Biochemist: The target is shikimate dehydrogenase from Enterobacteriaceae: MVSGFTQVVAVIGHPITQVKSPENFNRYFAGQGQDSVMIPVDIVPEAVADYLNALRGWQNMSGVLVTVPHKQRVASLVDELTPRARHLNAVNVVRKLPDGRLQGDMLDGVGFLLAAKMRGFQACGKKSAAVRLRRA

The starting antibody Fv, numbered sequentially along each chain, is: VH: EVQLVESGGGLVQPGGSLRLSCAASGFDFEAYGMHWVRQAPGKGLEWVASILVFFGTTYYADSVKGRFTISADTSKNTAYLQMNSLRAEDTAVYYCARDIDGDDGWFYLAYWGQGTLVTVSS VL: DIQMTQSPSSLSASVGDRVTITCRASQSIYNNLAWYQQKPGKAPKLLIYSADILQSGVPSRFSGSRSGTDFTLTISSLQPEDFATYYCQQTFSNLPTFGEGTKVEIK

Predicted starting complex, target first:
């Protein structure tokens, strides 16, 4: 059940109808007892910059997953990139840093989905577990 | 480097069973989808089954649903295809494949094994 | 079930030719299409995903495009190593399907 306490994770793209992350992640969150929801967000390229500006202040959205065609555009608009994302000139995940700035990364496979295991996404009363966020 | 090695193919009689294995290395096995695609002699490619390893979600072609089961063992970095009630039309080279990139590329098959031949014949 | 109708089934071309291969989807699949190359006795190789994005390591002479439900693979200047069979694949549904293939032969 979604409420005012629920943390939101978005997957942004254009079009978005083909993505399978929301269904799989929402099943995963429910199975973990985590009060989070992933929503699909269909956003046109020219609106991406405004969305990212809003994200900096978006209190119940701690991160965003990025799919086609926004990976390169988002890489040019975030405040910093991990070395992997800089090398690839693309991101599939955006995190909010403690100071409110945006960091882009390019995580392999289900790794960008595991980014939603950031602090605050854990099952109620459980400690955070290590999250595998990169390829060796 | 990403490597996928299929095994378990061979000759089997109609109605028989066979289990294919796909040993994976060079990547975080749990982080991707694993797929089976077959190619009958002289024919095109036919998708068979997929598993999203982390989630455990499975998908099957209608032609094999109820007869084939895809699974994965993360402790061995191996995907399996259990084939039951085999028919002559299941004769093919069976490839395992890894998708490109999870959610937005789970069915884009970027890495392939070299295949294993299954022959179903009396 | 989404059907992919691929044409032509075969073609003959010379080195240096511009080659085009088409796939038509039986319904809208947006940009959810891949192109593969397969040489005899070898596994397929992914060339293009999301209709027009080149896979890493694929030469720039390959390109993909979309017009509605029609998708095109173009080889701008055919090279000797490009003689192969090409397949499209839709990825819109959880039941992906391949086209029948197009064999590109030397002439």
């Amino acid at each position: 059940m979604v409420s005012g306490f629920t943390q939101v994770v978005a997957v942004i793209g254009h079009p978005i109808t083909q993505v399978k992350s929301p269904e799989n992640f929402n099943r995963y969150f429910a199975g973990q007892g985590q009060d989070s929801v992933m929503i699909p967000v269909d956003i046109v390229p020219e609106a991406v910059a405004d969305y990212l500006n809003a994200l900096r202040g978006w209190q119940n959205m701690s991160g965003v997953l990025v799919t086609v065609p926004h990976k390169q555009r988002v890489a040019s608009l975030v405040d910093e990139l991990t070395p992997r994302a800089r090398h690839l000139n693309a991101v599939n995940v955006v995190r909010k840093l403690p100071d409110g700035r945006l960091q882009g990364d390019m995580l392999d496979g289900v790794g960008f989905l595991l980014a939603a295991k950031m602090r605050g996404f854990q099952a109620c009363g459980k400690k955070s577990a290590a999250v595998r966020l990169r390829r060796a | 480097e990403v490597q996928l090695v299929e095994s378990g193919g061979g000759l089997v009689q109609p109605g028989g069973s066979l289990r294919l294995s796909c040993a994976a290395s060079g990547f975080d096995f749990e982080a991707y989808g694993m797929h089976w695609v077959r190619q009958a002699p002289g024919k095109g490619l036919e998708w068979v089954a997929s598993i999203l390893v982390f989630f455990g979600t499975t998908y099957y072609a209608d032609s094999v649903k109820g007869r084939f089961t895809i699974s994965a063992d993360t402790s061995k970095n191996t995907a399996y295809l259990q084939m039951n009630s085999l028919r002559a039309e299941d004769t093919a080279v069976y490839y395992c494949a890894r998708d490109i990139d999870g959610d937005d590329g789970w069915f884009y098959l970027a890495y392939w094994g070299q295949g294993t031949l299954v022959t179903v014949s009396s | 079930d989404i059907q992919m109708t691929q044409s032509p089934s075969s073609l003959s071309a010379s080195v240096g030719d511009r080659v085009t291969i088409t796939c038509r989807a039986s319904q809208s699949i947006y940009n959810n299409l891949a192109w593969y190359q397969q040489k005899p006795g070898k596994a397929p190789k992914l060339l293009i995903y999301s209709a027009d994005i080149l896979q890493s390591g694929v030469p720039s002479r390959f390109s993909g495009s979309r017009s509605g439900t029609d998708f095109t693979l173009t080889i701008s200047s055919l090279q000797p190593e490009d003689f192969a069979t090409y397949y499209c694949q839709q990825t819109f549904s959880n039941l992906p399907t391949f086209g029948e293939g197009t064999k590109v032969e030397i002439k």

Structural biologist: Every structure and outcome here is a computer prediction, not a laboratory measurement.

Biochemist: What does light I53Y do? Ile53, in CDR-L2, rests against target Val68.

Structural biologist: It is predicted to be tolerated. The pose shifts, but tyrosine keeps that hydrophobic contact and gains no other. The baseline stays.

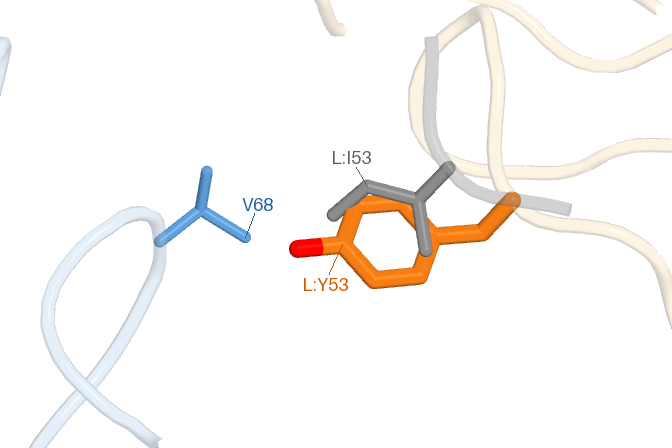
Light I53Y near target Val68, with the old side chain gray, the new one orange and target residues blue. Here and below, any dashes link polar atoms that lie close in one sampled model; a bond that most other predictions lack is treated as absent in the text.

Biochemist: And heavy E30M/D101Y? Glu30, in CDR-H1, grazes target Val110, while Asp101, in CDR-H3, forms a salt bridge with target Lys71.

Structural biologist: Predicted binding is about unchanged, so neither is kept. Met30 has no steady contact, and Tyr101 lies against target Gly109, Val110 and Leu113, perhaps offsetting the lost bridge.

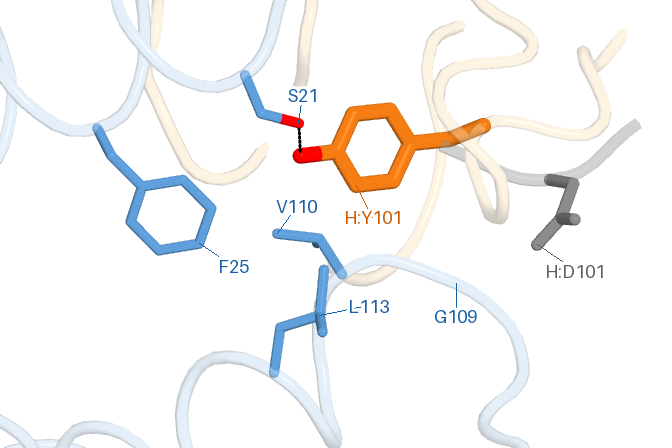
Heavy D101Y near target Gly109, Val110 and Leu113, with the old binder overlaid on the new pose.

Biochemist: What about heavy Y32L/F55I? Tyr32 hydrogen-bonds to target Asp108, and Phe55, in CDR-H2, contacts target Asn24, Phe25, Tyr28 and Val110.

Structural biologist: The pair is predicted to impair binding, and no reliable pose emerges. Losing the hydroxyl or either aromatic ring could be responsible.

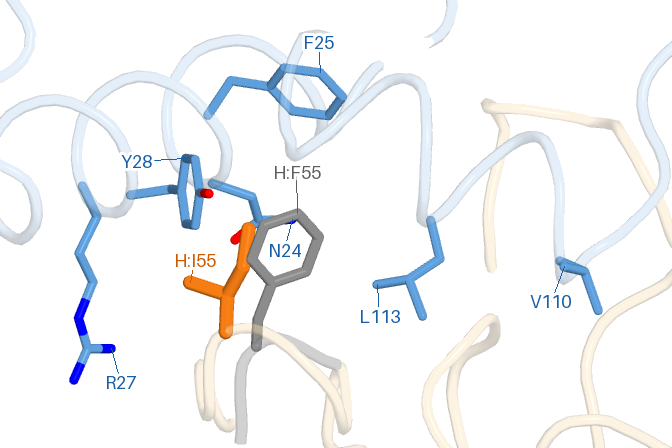
Heavy F55I with target Asn24, Phe25, Tyr28 and Val110.

Biochemist: How does heavy E30L with light I53T fare? The old residues brush target Val110 and contact target Val68, respectively.

Structural biologist: Predicted binding is weaker, and the placement is uncertain. Small, polar threonine may cover Val68 poorly, but the leucine could equally be the cause.

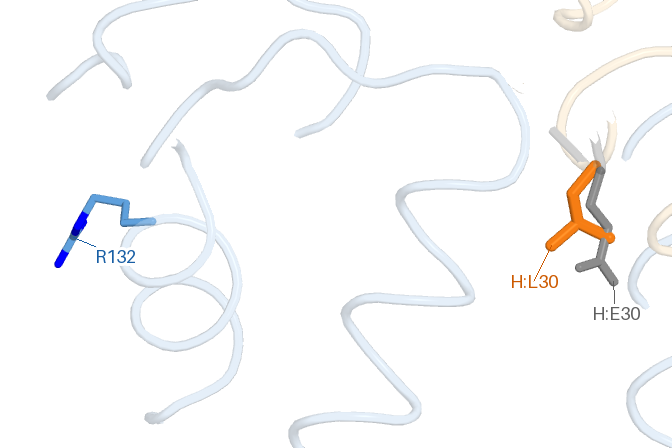
Heavy E30L with target Arg132.

Biochemist: Consider heavy F55K with light Y30F. Phe55 sits against target Phe25, Tyr28 and their neighbours, while Tyr30, in CDR-L1, skims target Thr17.

Structural biologist: This is predicted to be severely damaging, with no dependable pose. A charge against that aromatic patch is a plausible cause, though neither change is isolated.

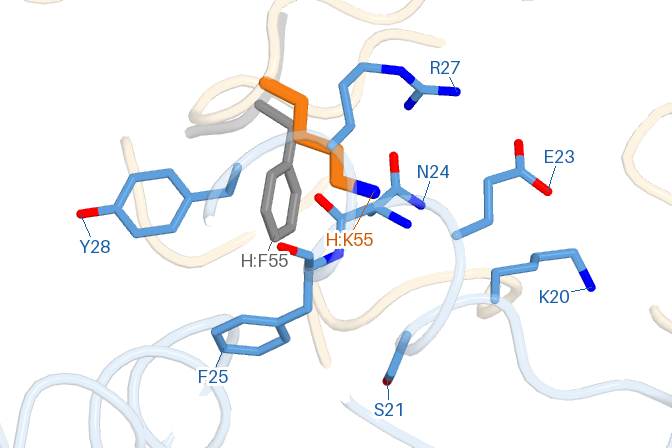
Heavy F55K overlaid on the earlier pose, near target Asn24, Phe25 and Tyr28.

Biochemist: And heavy D28T, where Asp28 has no steady target contact?

Structural biologist: It is predicted to be neutral. Threonine finds no partner either, so the starting design remains the baseline.

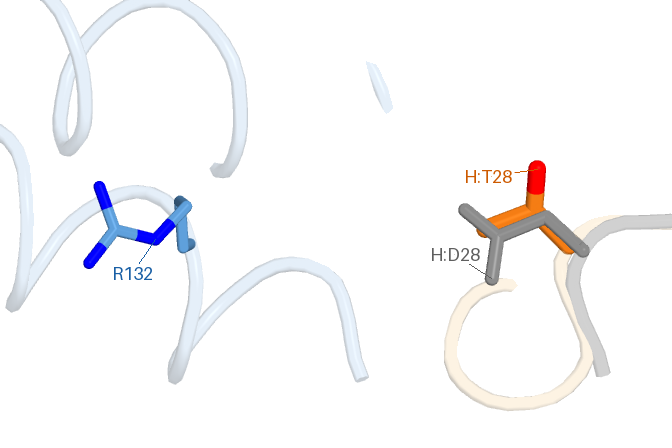
Heavy D28T with target Arg132.

Biochemist: What happens with heavy A31G/G105T? Ala31 contacts target Gly109 and makes a backbone hydrogen bond with target Val110. Gly105 has no regular partner.

Structural biologist: The pair is predicted to improve binding and becomes the baseline. Gly31 touches the target only lightly, and Thr105 has no steady contact. Elsewhere, heavy Asp103 bridges to target Lys71, heavy Asp28 meets target Val110, and heavy Asp104 trades target Thr67 for Val19. The loops may settle differently, through either change.

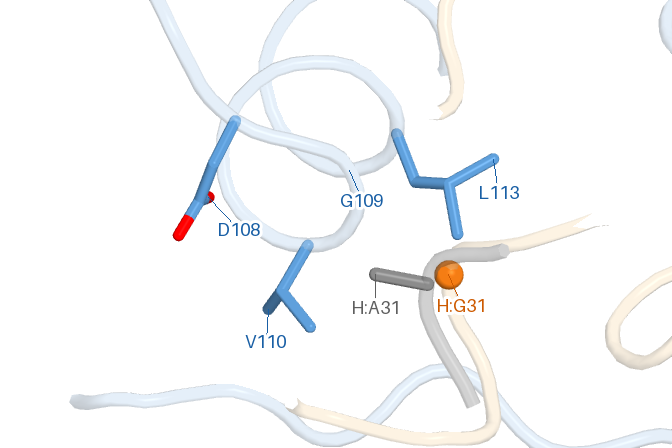
Heavy A31G with target Asp108, Gly109, Val110 and Leu113.

Biochemist: What about heavy D101Y alone? Asp101 now only grazes target Asp108 and Gly109.

Structural biologist: Predicted binding is stronger, and the change is kept. Tyr101 hydrogen-bonds to target Lys71 and lies against target Met106 and Asp108. With heavy Asp103 already pairing with the lysine, tyrosine probably adds contact without costing a salt bridge.

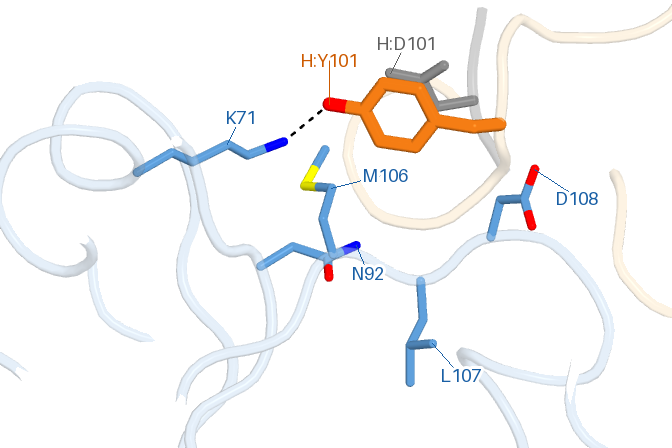
Heavy D101Y with target Lys71, Met106 and Asp108.

Biochemist: And heavy E30M with light N32A? Glu30 brushes target Leu113, and Asn32 brushes target Gln18.

Structural biologist: This is predicted to be damaging, so the baseline holds. Both positions still make only glancing contacts, which leaves the loss unexplained.

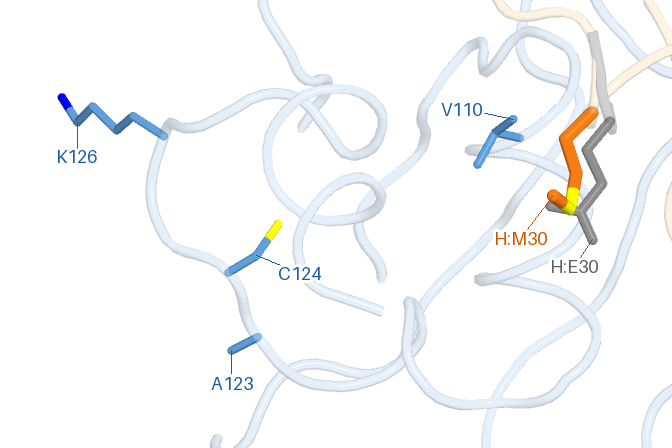
Heavy E30M with target Val110, Ala123, Cys124 and Lys126.

Biochemist: How about heavy D28R/Y59W? Asp28 rests on target Val110, and Tyr59 skims target Lys20 and Asn24.

Structural biologist: The pair is predicted to be advantageous and joins the baseline. The pose shifts, and Arg28 keeps Val110 while forming a salt bridge with target Asp108. Trp59 has no steady contact. Charge pairing is the likelier explanation, though the changes are not separated.

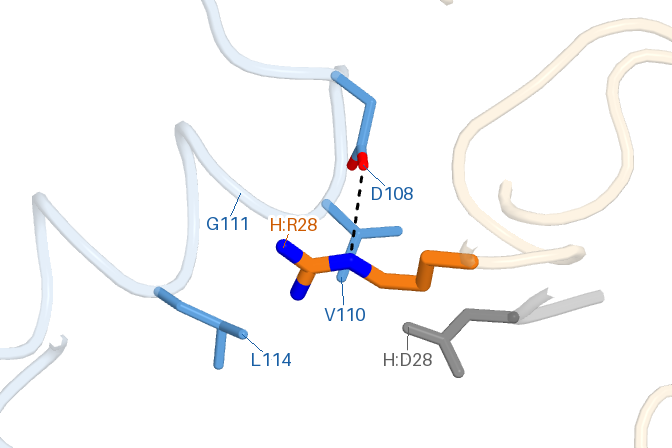
Heavy D28R with target Asp108, Val110, Gly111 and Leu114.

Biochemist: What of heavy E30M with light N94D? Glu30 now lies against target Val110, and Asn94, in CDR-L3, hydrogen-bonds to target Lys20.

Structural biologist: Predicted binding is weaker, so both are dropped. Met30 keeps Val110 and Asp94 forms a salt bridge with Lys20, but heavy Phe54 loses target Val110 and heavy Thr57 loses target Arg27. Such losses may outweigh the new bridge.

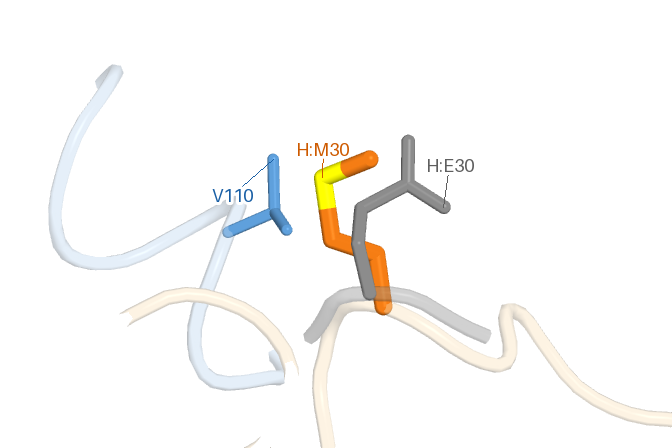
Heavy E30M, from the design with light N94D, beside target Val110.

Biochemist: And heavy E30M alone, replacing that same Glu30 against target Val110?

Structural biologist: It is predicted to impair binding. Met30 merely grazes target Leu113, and the same Phe54 and Thr57 contacts disappear. Glutamate may help hold this pose, and methionine could account for the previous design's loss.

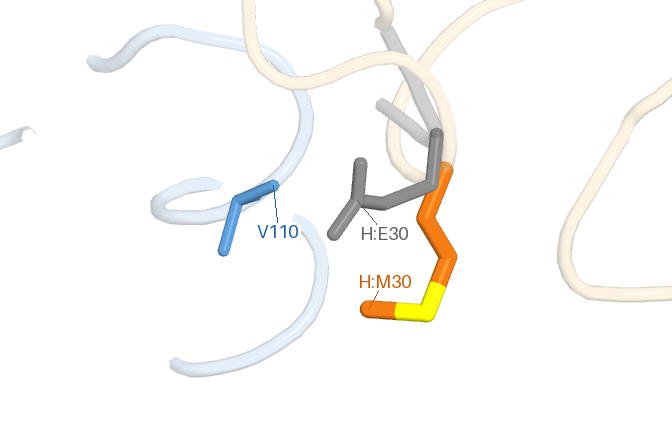
Heavy E30M alone, beside target Val110.

Biochemist: What about heavy G31D/T57A? Gly31 lightly touches target Asp108, Gly109 and Val110, while Thr57 hydrogen-bonds to target Asn24 and Arg27.

Structural biologist: Predicted binding is far weaker. Alanine cannot make those hydrogen bonds, Asp31 puts negative charge near target Asp108, and heavy Arg28 loses its salt bridge. Both changes may contribute.

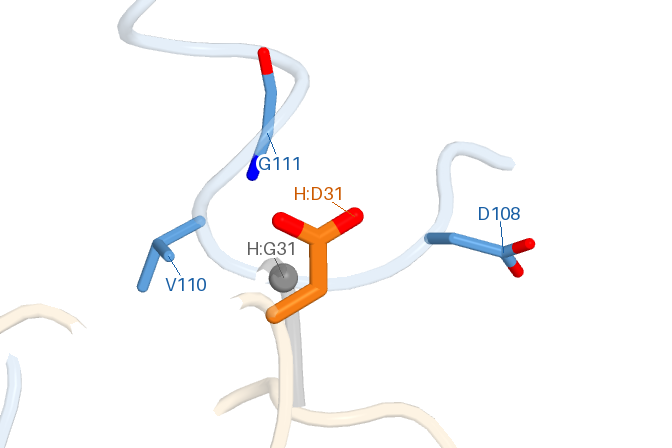
Heavy G31D with target Asp108, Val110 and Gly111.

Biochemist: And heavy R28T/Y101D? Arg28 pairs with target Asp108 and contacts Val110, while Tyr101 rests on target Lys71 and Met106.

Structural biologist: The design is predicted to impair binding. Thr28 retains only Val110, and Asp101 makes a backbone hydrogen bond to target Gly109 instead. That seems poor compensation for losing a salt bridge and a ring.

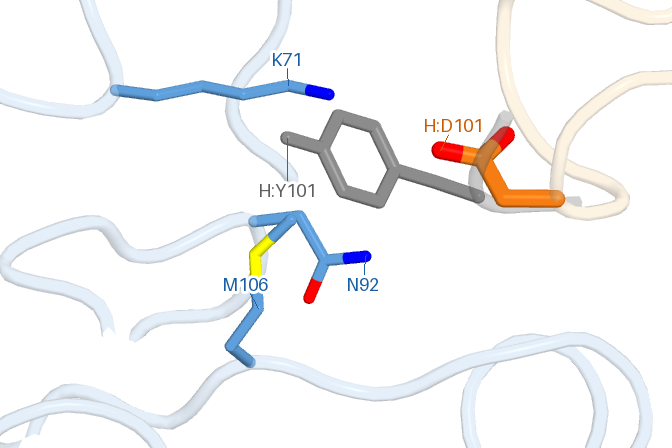
Heavy Y101D with target Lys71, Asn92 and Met106.

Biochemist: How does heavy Y101T with light Y30G do? These tyrosines contact target Lys71 and Met106, and target Pro15, respectively.

Structural biologist: It is predicted to be severely damaging. Thr101 bonds to target Gly109 through its backbone, and Gly30 hardly reaches Pro15. Removing two rings probably sacrifices too much contact, though their shares are unknown.

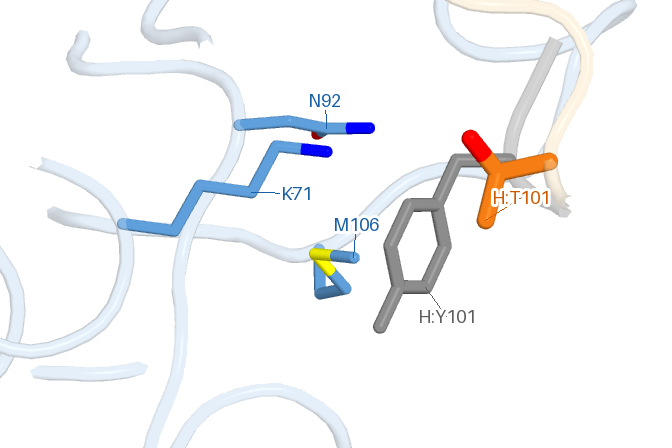
Heavy Y101T with target Lys71, Asn92 and Met106.

Biochemist: Which design is best overall?

Structural biologist: The one carrying heavy D28R/A31G/Y59W/D101Y/G105T, with a confidently modelled interface and far stronger predicted binding than the start: VH: EVQLVESGGGLVQPGGSLRLSCAASGFRFEGYGMHWVRQAPGKGLEWVASILVFFGTTWYADSVKGRFTISADTSKNTAYLQMNSLRAEDTAVYYCARDIYGDDTWFYLAYWGQGTLVTVSS VL: DIQMTQSPSSLSASVGDRVTITCRASQSIYNNLAWYQQKPGKAPKLLIYSADILQSGVPSRFSGSRSGTDFTLTISSLQPEDFATYYCQQTFSNLPTFGEGTKVEIK

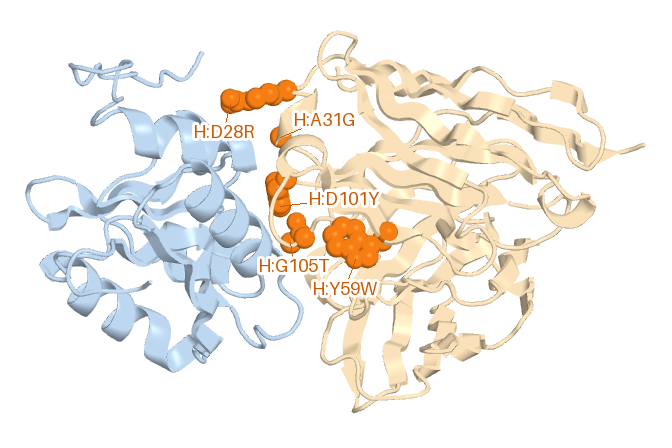
The whole final complex, with the target pale blue, the binder pale orange and changed side chains as orange spheres.

Biochemist: So what does this target want from a binder?

Structural biologist: The predictions favor aromatic rings at heavy 54 and 55, against the target's Phe25, Tyr28, Val110 and Leu113 patch, and tyrosine at heavy 101, against target Lys71 and Met106. They favor matched charges, with heavy Arg28 facing target Asp108 and heavy Asp103 facing target Lys71, plus heavy Thr57 hydrogen-bonding to target Asn24 and Arg27. Glutamate suits heavy 30, and glycine appears to suit heavy 31. On the light chain, Tyr30 covers target Pro15 and Asn94 bonds to target Lys20.

They disfavor methionine at heavy 30. Less certainly, since those changes come in pairs, they argue against removing interface rings, losing the Thr57 hydroxyl, or placing lysine at heavy 55 or aspartate at heavy 31.